A nanobody interface with a DUF1905 domain-containing protein

The surface covered by the binder consisted mainly of strands and loops, with a smaller helical patch, on a DUF1905 domain-containing protein from Nocardiaceae. The binder was a nanobody (VHH). All structures and binding outcomes described here were computed, and none was measured.

Target sequence: MLLSQAKFPPAAYRRCEAIVSDRIRFDGVLEPLTWGKNTYTIIRVPPRLVEAAELWPTRRIDGSIDGLRLNLGLNKADSTVLSGSFVYIGAGLQRRLGVAAGDLVSCEFEPADPDLVPVPEDLARAMEDASCTTVWERKGASDRRRLLMPIDNAARPQTRAERITRLVSSLIESEQTEG

Starting nanobody sequence: QVQLVESGGGPVEAGGSLRLSCAASGRDISEYSIAWFRQAPGKEREFLSVLTWRTGSTSIADSVKGRFTMSRDPAKITVYLQMNGLKPEDTAVYYCAAIPGPFINPGQNDDGYADWGQGTQVTVSS

Computed backbone of the complex, before any changes:
């Protein structure tokens, strides 16, 4: 009799406020998904977390995998391929986590604030050094996420540093719009 | 990697129709899905539709279902967005984007779309 007095009425909650305030912990399995010539690595996301995240237009989750801070968008595939929602774990992220398909990881996530766009420390420092942080902060959240993607996806430190330099240069140039 | 070029935007009257094109090039296009997004001034980018190249399967966002349809021409390696019953709130820059695999990311979720076109402007007058 483990849950004899649980107070979880199925339909009485208000806009998933309780779910938004609480992180959901689960064991993630890195699963292969073969499509065409390629195999992708995914982690399926529990239905409770999916339902909570889908109340937000961005459908993103914020939290960690094995202590690594992450902000990830939920994905679906064609229902003939896979049912349910998952996150994609690309080769770069697999390397940062030290994991491969078949491995288990500890996941802890909540629905993401749509305006939350975590900035890596190296980019934050580069923007501060160049005095362009305000230009960055004026951009919309989706624009900021798109600009981060090449940096996050860089496999090698030199490539990452070059992409950070390029982004900072573009921010400086946009500040000089009057020309 | 996939290169994408949009065309077919322009001014159109409310209630009118417009067909956007996205010409794709690059290696292994059959391993990708191609999506349409739009971004109105002052708003976040919005997912509209996606086509999985290998199967031709499509998914359309609820906000435009019944008005917009997506299709492809394999010979020209091009996807299309047919837009009918246009409204002033459809005014936006329209982008196509590519994601590896059979992935469908509805809403404002643009994760995994690494290849984007330059965009084409659609302006719907009342």
């Amino acid at each position: 009799m483990l849950l004899s007095q649980a107070k979880f009425p199925p339909a009485a909650y208000r806009r998933c406020e309780a779910i938004v305030s609480d992180r959901i912990r689960f064991d993630g399995v890195l699963e292969p998904l073969t499509w065409g010539k390629n195999t992708y690595t995914i982690i399926r996301v529990p239905p409770r977390l999916v339902e909570a995240a889908e109340l937000w237009p961005t459908r993103r989750i914020d939290g960690s995998i094995d202590g690594l801070r992450l902000n990830l968008g939920l994905n679906k595939a064609d229902s003939t391929v896979l049912s349910g929602s998952f996150v994609y774990i690309g080769a770069g992220l697999q390397r940062r986590l030290g994991v491969a398909a078949g491995d288990l990881v500890s996941c802890e996530f909540e629905p993401a604030d749509p305006d939350l766009v975590p900035v890596p420390e190296d980019l934050a420092r580069a923007m501060e050094d160049a005095s362009c942080t305000t230009v960055w902060e004026r951009k919309g959240a989706s624009d900021r996420r798109r600009l981060l993607m090449p940096i996050d996806n860089a496999a090698r430190p030199q490539t990452r540093a070059e992409r950070i330099t390029r982004l900072v240069s573009s921010l400086i140039e946009s500040e000089q719009t009057e020309g | 990697q996939v290169q994408l070029v949009e065309s077919g935007g322009g001014p159109v009257e409310a209630g009118g129709s417009l067909r956007l094109s996205c010409a794709a090039s690059g290696r292994d296009i059959s391993e990708y899905s191609i999506a349409w997004f739009r971004q109105a001034p002052g708003k976040e980018r919005e997912f509209l539709s996606v086509l999985t190249w290998r199967t031709g399967s499509t998914s359309i966002a609820d906000s435009v279902k019944g008005r917009f349809t997506m299709s492809r021409d394999p010979a020209k390696i091009t996807v299309y967005l047919q837009m009918n019953g246009l409204k002033p709130e459809d005014t936006a820059v329209y982008y196509c984007a590519a994601i590896p695999g059979p992935f469908i990311n509805p809403g404002q979720n643009d994760d995994g779309y690494a290849d984007w076109g330059q965009g084409t402007q659609v302006t719907v007058s009342s």

Numbering is sequential along each chain and follows no antibody scheme. In the starting model, the binder's CDR3 loop made most of the contacts, running from the target's aromatic Trp35, Tyr40, Phe86 and Tyr88 past Gly73–Asp78 to Pro57–Arg60. CDR1 met target Lys37, CDR2 met Trp35 and Asp78, and the framework reached Ser142 and Arg146. Each candidate carried one edit to the baseline, the best design up to that point.

1. Leucine in place of Gly101, in CDR3, gave a large loss of predicted affinity. The glycine backbone had hydrogen-bonded to target Tyr40, whereas the candidate could not be placed reliably on the target. Glycine takes little room and allows unusual backbone angles, and either property may have mattered.

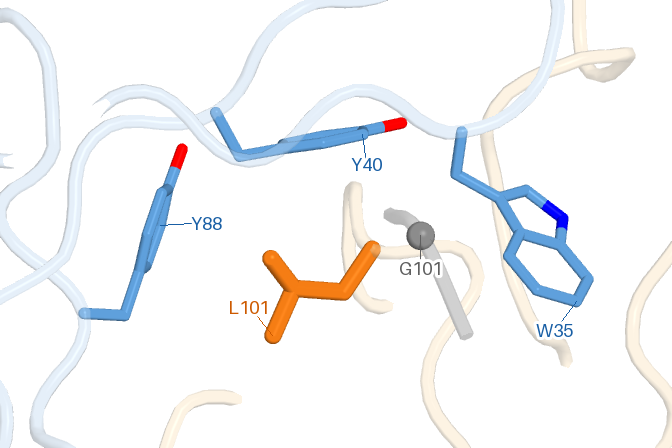
Leucine in place of Gly101 near target Trp35, Tyr40 and Tyr88, with the old side chain gray, the new one orange and target residues blue. Each close-up shows one of several predicted models, with close polar atoms joined by dashes; a bond that most other predictions lack is treated as absent in the text.

2. In this model, tyrosine in place of Phe103, also in CDR3, appeared to leave the binder far worse at binding. Phenylalanine had rested against target Leu33, Tyr40, Phe86 and Tyr88, but no dependable complex emerged with tyrosine. The added hydroxyl was probably hard to accommodate in this largely nonpolar pocket.

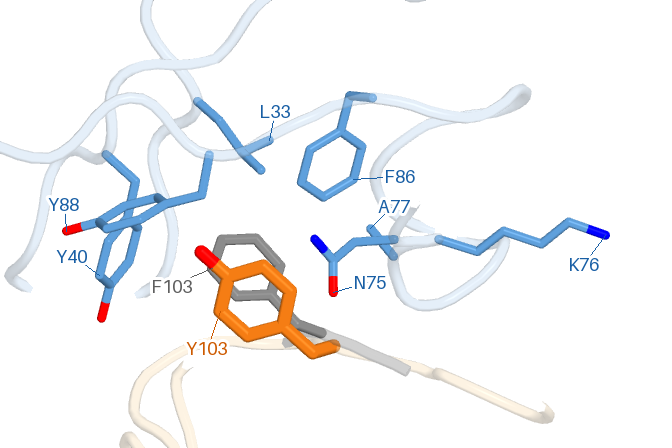
Tyrosine in place of Phe103, with target Leu33, Tyr40, Phe86 and Tyr88.

3. In simulations of the complex, the candidate with serine in place of Phe103 was predicted to bind less favorably than the baseline. Serine hydrogen-bonded to target Asn75 and kept only Tyr88 of the original partners. Binder Thr55 also left target Trp35, and binder Pro102 lost its backbone bond to Asp78. A small polar group apparently could not replace the ring's packing.

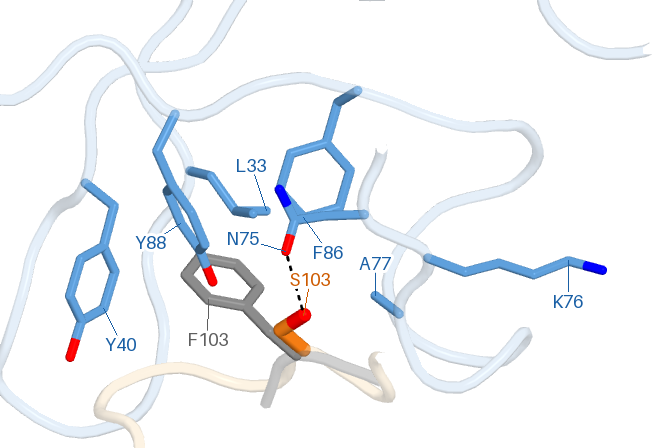
Serine in place of Phe103, with target Tyr40, Asn75 and Tyr88.

4. Incorporating glutamate in place of Asp111, in CDR3, was predicted to reduce affinity. The salt bridge to target Arg60 survived and a contact with Met149 appeared, but the packing and hydrogen bond to Gly73 were lost. Binder Gln108 also parted from target Pro57, while Glu44 gained a contact with Ala141. With charge unchanged, the extra length may have displaced the loop.

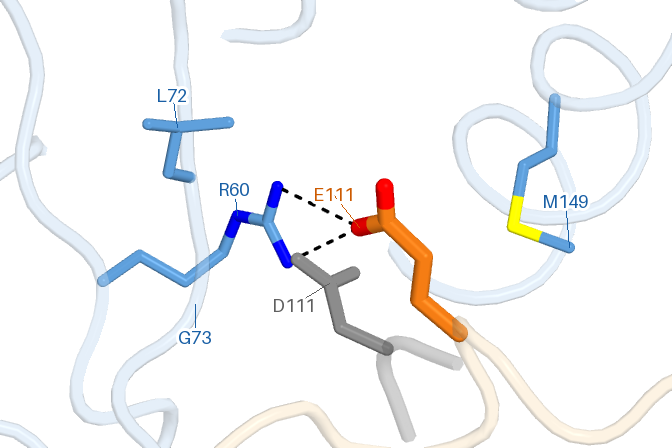
Glutamate in place of Asp111, with target Arg60, Gly73 and Met149.

5. Judged against the baseline, histidine in place of Gly101 conferred greatly diminished predicted binding. The arrangement in which glycine bonded to target Tyr40 gave way to an uncertain one. A polar ring thus fared like leucine, suggesting a problem of space or backbone shape.

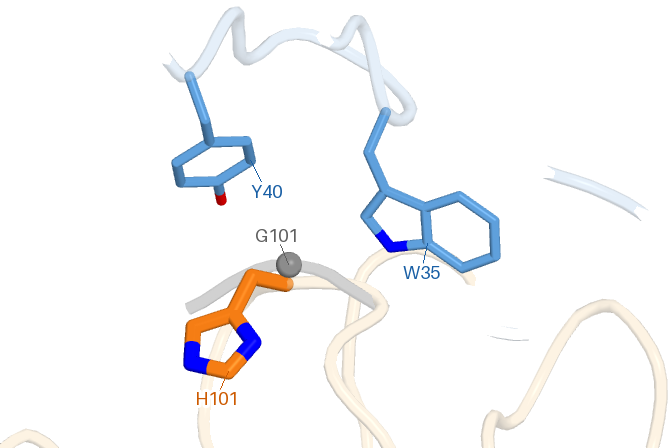
Histidine in place of Gly101, with target Trp35 and Tyr40.

6. Checked in silico, glutamate in place of Pro106, in CDR3, looked like an upgrade and entered the baseline. Proline had leaned against target Arg59, whereas glutamate hydrogen-bonded to it through the backbone. Binder Glu44 stopped packing against target Ser142. Freeing the backbone from proline's ring and placing an acid near arginine could both have helped, although this model showed no salt bridge there.

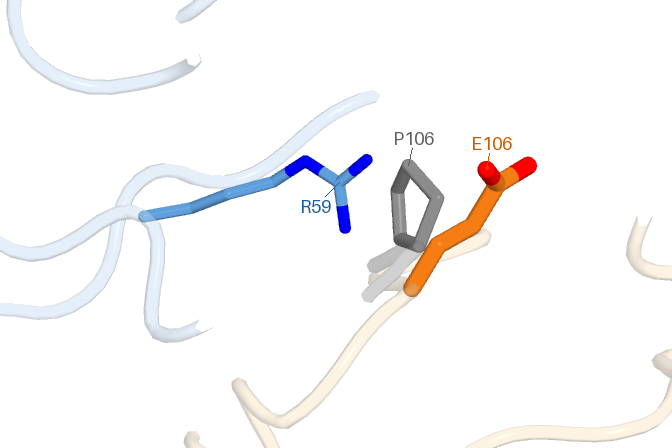
Glutamate in place of Pro106, with target Arg59.

7. Proline in place of Phe103 brought a large fall in predicted affinity. In the new baseline, phenylalanine touched target Leu33, Tyr40 and Phe86, but the candidate had no well-defined placement. Proline probably reached too little of the pocket and may also have distorted the loop.

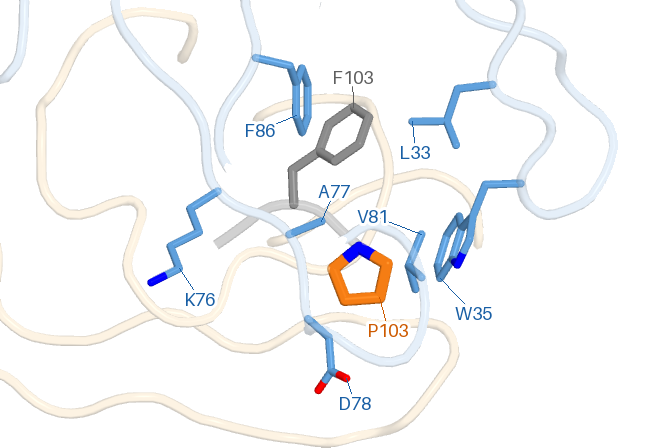
Proline in place of Phe103, with target Leu33, Trp35 and Phe86.

8. Tyrosine in place of Phe103, now alongside Glu106, appeared in the model to leave the binder much worse at binding. The ring touched only target Asn75, having abandoned Leu33, Tyr40 and Phe86. This supported the inference that a hydroxyl-bearing ring did not suit the pocket.

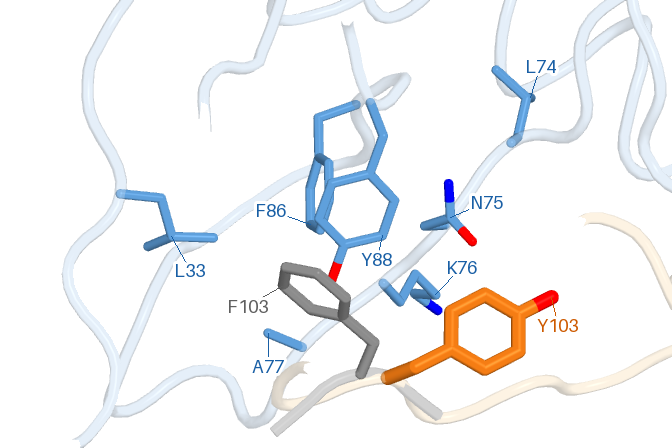
Tyrosine in place of Phe103, with target Leu33, Asn75 and Phe86.

9. In simulations, the candidate with lysine in place of Asn109, in CDR3, was computed to bind far less favorably than the baseline. Asparagine had packed against target Gly73 and hydrogen-bonded to the Leu74 backbone. Lysine found no lasting partner, and binder Gln108 lost its hold on target Pro57. A long, positive side chain was plausibly unwelcome near target Arg59 and Arg60.

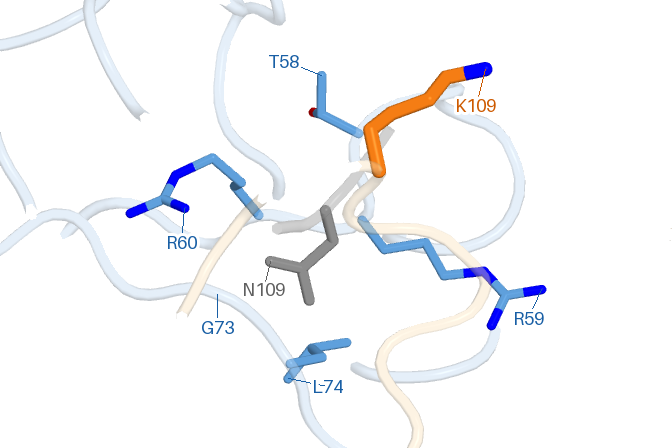
Lysine in place of Asn109, with target Arg59, Arg60, Gly73 and Leu74.

10. Incorporating phenylalanine in place of Gly101 was predicted to reduce affinity sharply. Glycine's backbone bond to target Tyr40 had no counterpart, since the model settled on no convincing complex. The nearby target aromatics seemingly offered no usable space for another ring.

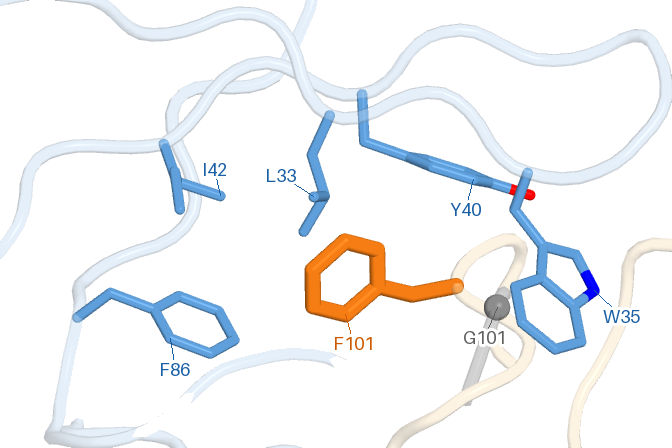
Phenylalanine in place of Gly101, with target Trp35, Tyr40 and Phe86.

11. Relative to the baseline, isoleucine in place of Asn105, in CDR3, conferred essentially no change in predicted binding and was not retained. It still touched target Asn75 but gave up hydrogen bonds to Asn75 and the Lys76 backbone. Binder Asn109, Asp111 and Trp116 also lost interactions. New contacts from binder Thr52 and Thr55 to target Asp78, and a salt bridge from Glu106 to target Arg59, may have compensated.

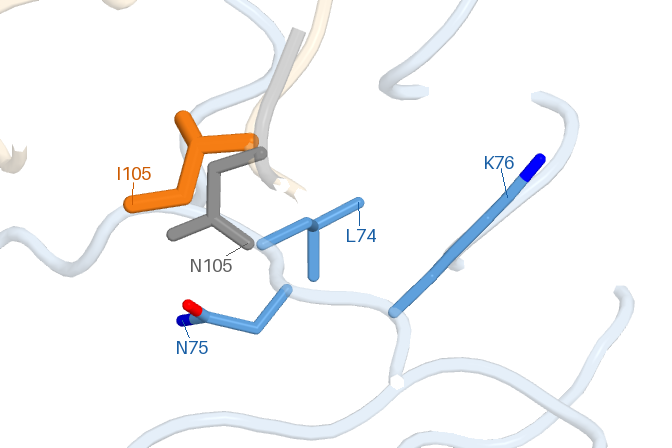
Isoleucine in place of Asn105, with target Leu74, Asn75 and Lys76.

12. Checked in silico on the Glu106 baseline, leucine in place of Gly101 looked like a severe downgrade. Where glycine had bonded to target Tyr40, the candidate again yielded no trustworthy arrangement. The predicted gain at position 106 evidently did not relieve this constraint.

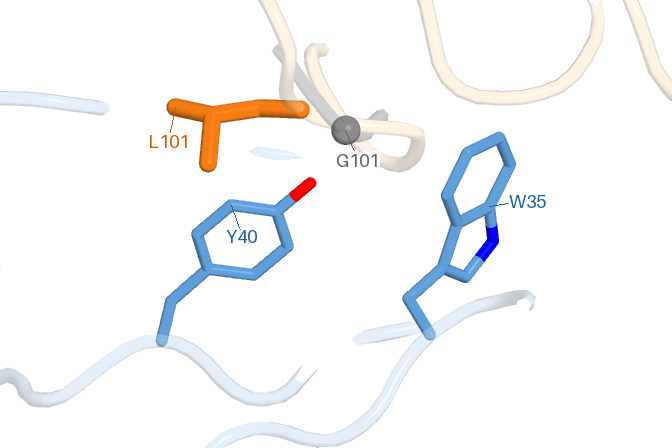
Leucine in place of Gly101, laid onto the earlier design's pose, with target Trp35 and Tyr40.

13. Methionine in place of Phe103 gave approximate parity in predicted affinity, and phenylalanine stayed. Methionine kept the contact with target Phe86 and exchanged Leu33 and Tyr40 for Asn75, while binder Trp116 left target Arg146. A sizeable, flexible, nonpolar side chain could apparently stand in for the aromatic ring.

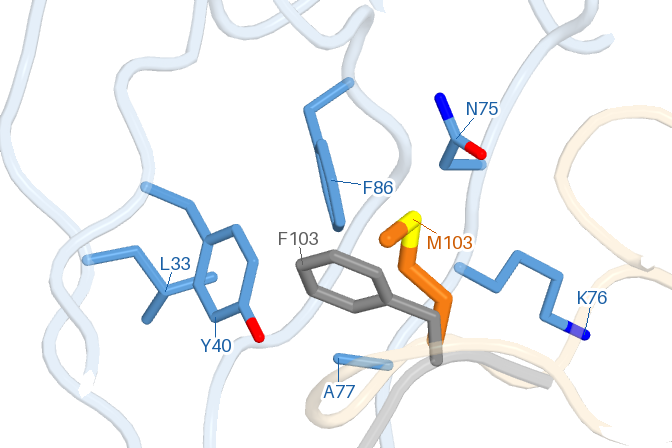
Methionine in place of Phe103, with target Leu33, Tyr40, Asn75 and Phe86.

14. In this model, asparagine in place of Ser57, in CDR2, appeared to make the binder better at binding, and it was carried forward. Asparagine kept serine's hydrogen bond to target Asp78 and also packed against it. Binder Thr52 and Thr55 gained hydrogen bonds to the same aspartate, although Trp116 left target Arg146. The gain plausibly came from surrounding the carboxylate with neutral donors.

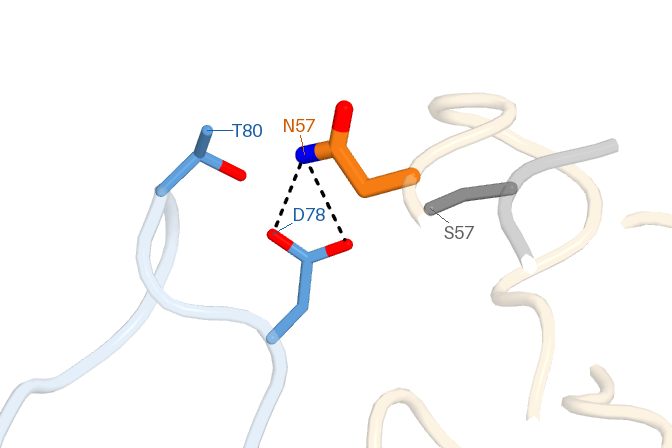
Asparagine in place of Ser57, with target Asp78 and Thr80.

15. In simulations, the candidate with aspartate in place of Asn57 was predicted to bind much less favorably than the baseline. The hydrogen bond and packing with target Asp78 were replaced by two negative charges in close proximity. Binder Thr52 lost Asp78 too, and Phe103 lost target Leu33. Since the two side chains are similar in size, repulsion and the missing donor were the likely causes.

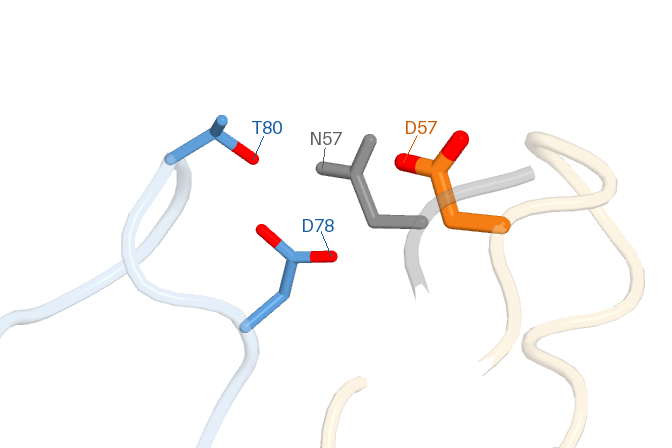
Aspartate in place of Asn57, with target Asp78 and Thr80.

16. Incorporating tryptophan in place of Ile104, in CDR3, was predicted to boost affinity, and the candidate became the baseline. The backbone bond to target Lys76 persisted, while packing shifted from Lys76 and Ala77 to Ala77 and Asp78. Binder Phe103 gained contacts with target Asn75, Ala77 and Tyr88, although Asn105 and Asn109 each lost an interaction. The broad indole may have seated its neighbor more fully in the pocket.

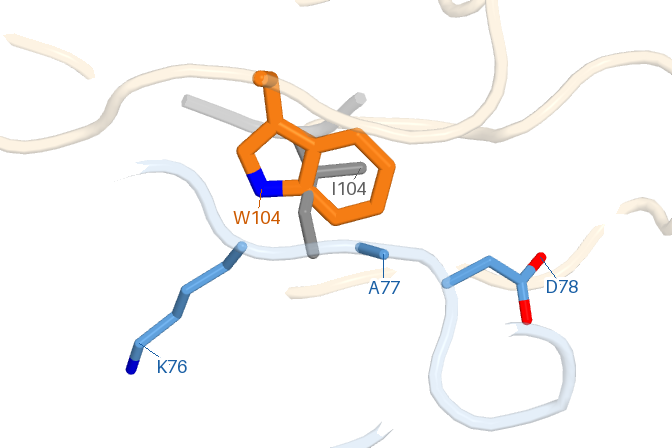
Tryptophan in place of Ile104, with target Lys76, Ala77 and Asp78.

17. Judged against the baseline, leucine in place of Asp110, in CDR3, conferred diminished predicted binding. Aspartate had formed a salt bridge with target Arg146, whereas leucine had no stable partner. Binder Asp28 and Glu31 also lost target Lys37, despite new contacts from Glu106 to Lys76 and from Thr55 to Asp78. Losing the charge pair probably contributed, though the contacts did not explain the distant CDR1 changes.

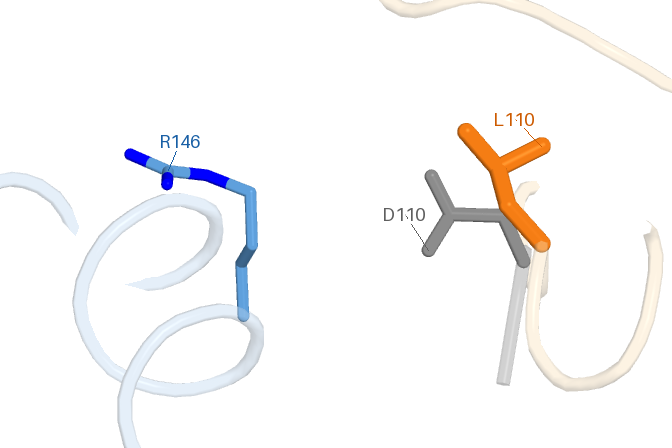
Leucine in place of Asp110, with target Arg146.

The best design was therefore candidate 16, which carried Asn57, Trp104 and Glu106. It was predicted to bind far better than the starting nanobody, and its interface was modelled with confidence.

Final sequence: QVQLVESGGGPVEAGGSLRLSCAASGRDISEYSIAWFRQAPGKEREFLSVLTWRTGNTSIADSVKGRFTMSRDPAKITVYLQMNGLKPEDTAVYYCAAIPGPFWNEGQNDDGYADWGQGTQVTVSS

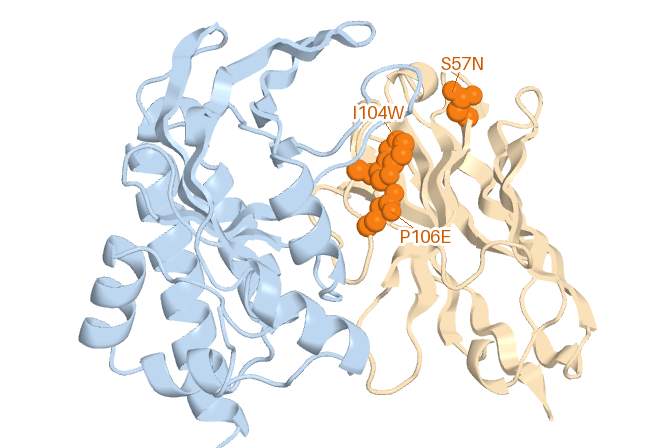
The final complex, with the target pale blue, the binder pale orange and side chains that differ from the start as orange spheres.

Overall, the predictions favored a CDR3 core with glycine at 101, phenylalanine or methionine at 103 in the pocket around target Phe86, and tryptophan at 104 against target Ala77 and Asp78. In CDR2, they favored a neutral hydrogen-bond donor at 57, with asparagine ahead of serine, joining Thr52 and Thr55 around target Asp78.

Acidic side chains suited the target's arginines: in the final model, binder Glu106 paired with Arg59, Asp110 with Arg146 and Asp111 with Arg60. Position 105 tolerated isoleucine, while the CDR1 contacts with target Lys37 were never tested directly. The predictions disfavored bulky residues at 101, tyrosine, serine or proline at 103, lysine at 109, leucine at 110, the longer glutamate at 111, and a negative charge at 57 facing target Asp78.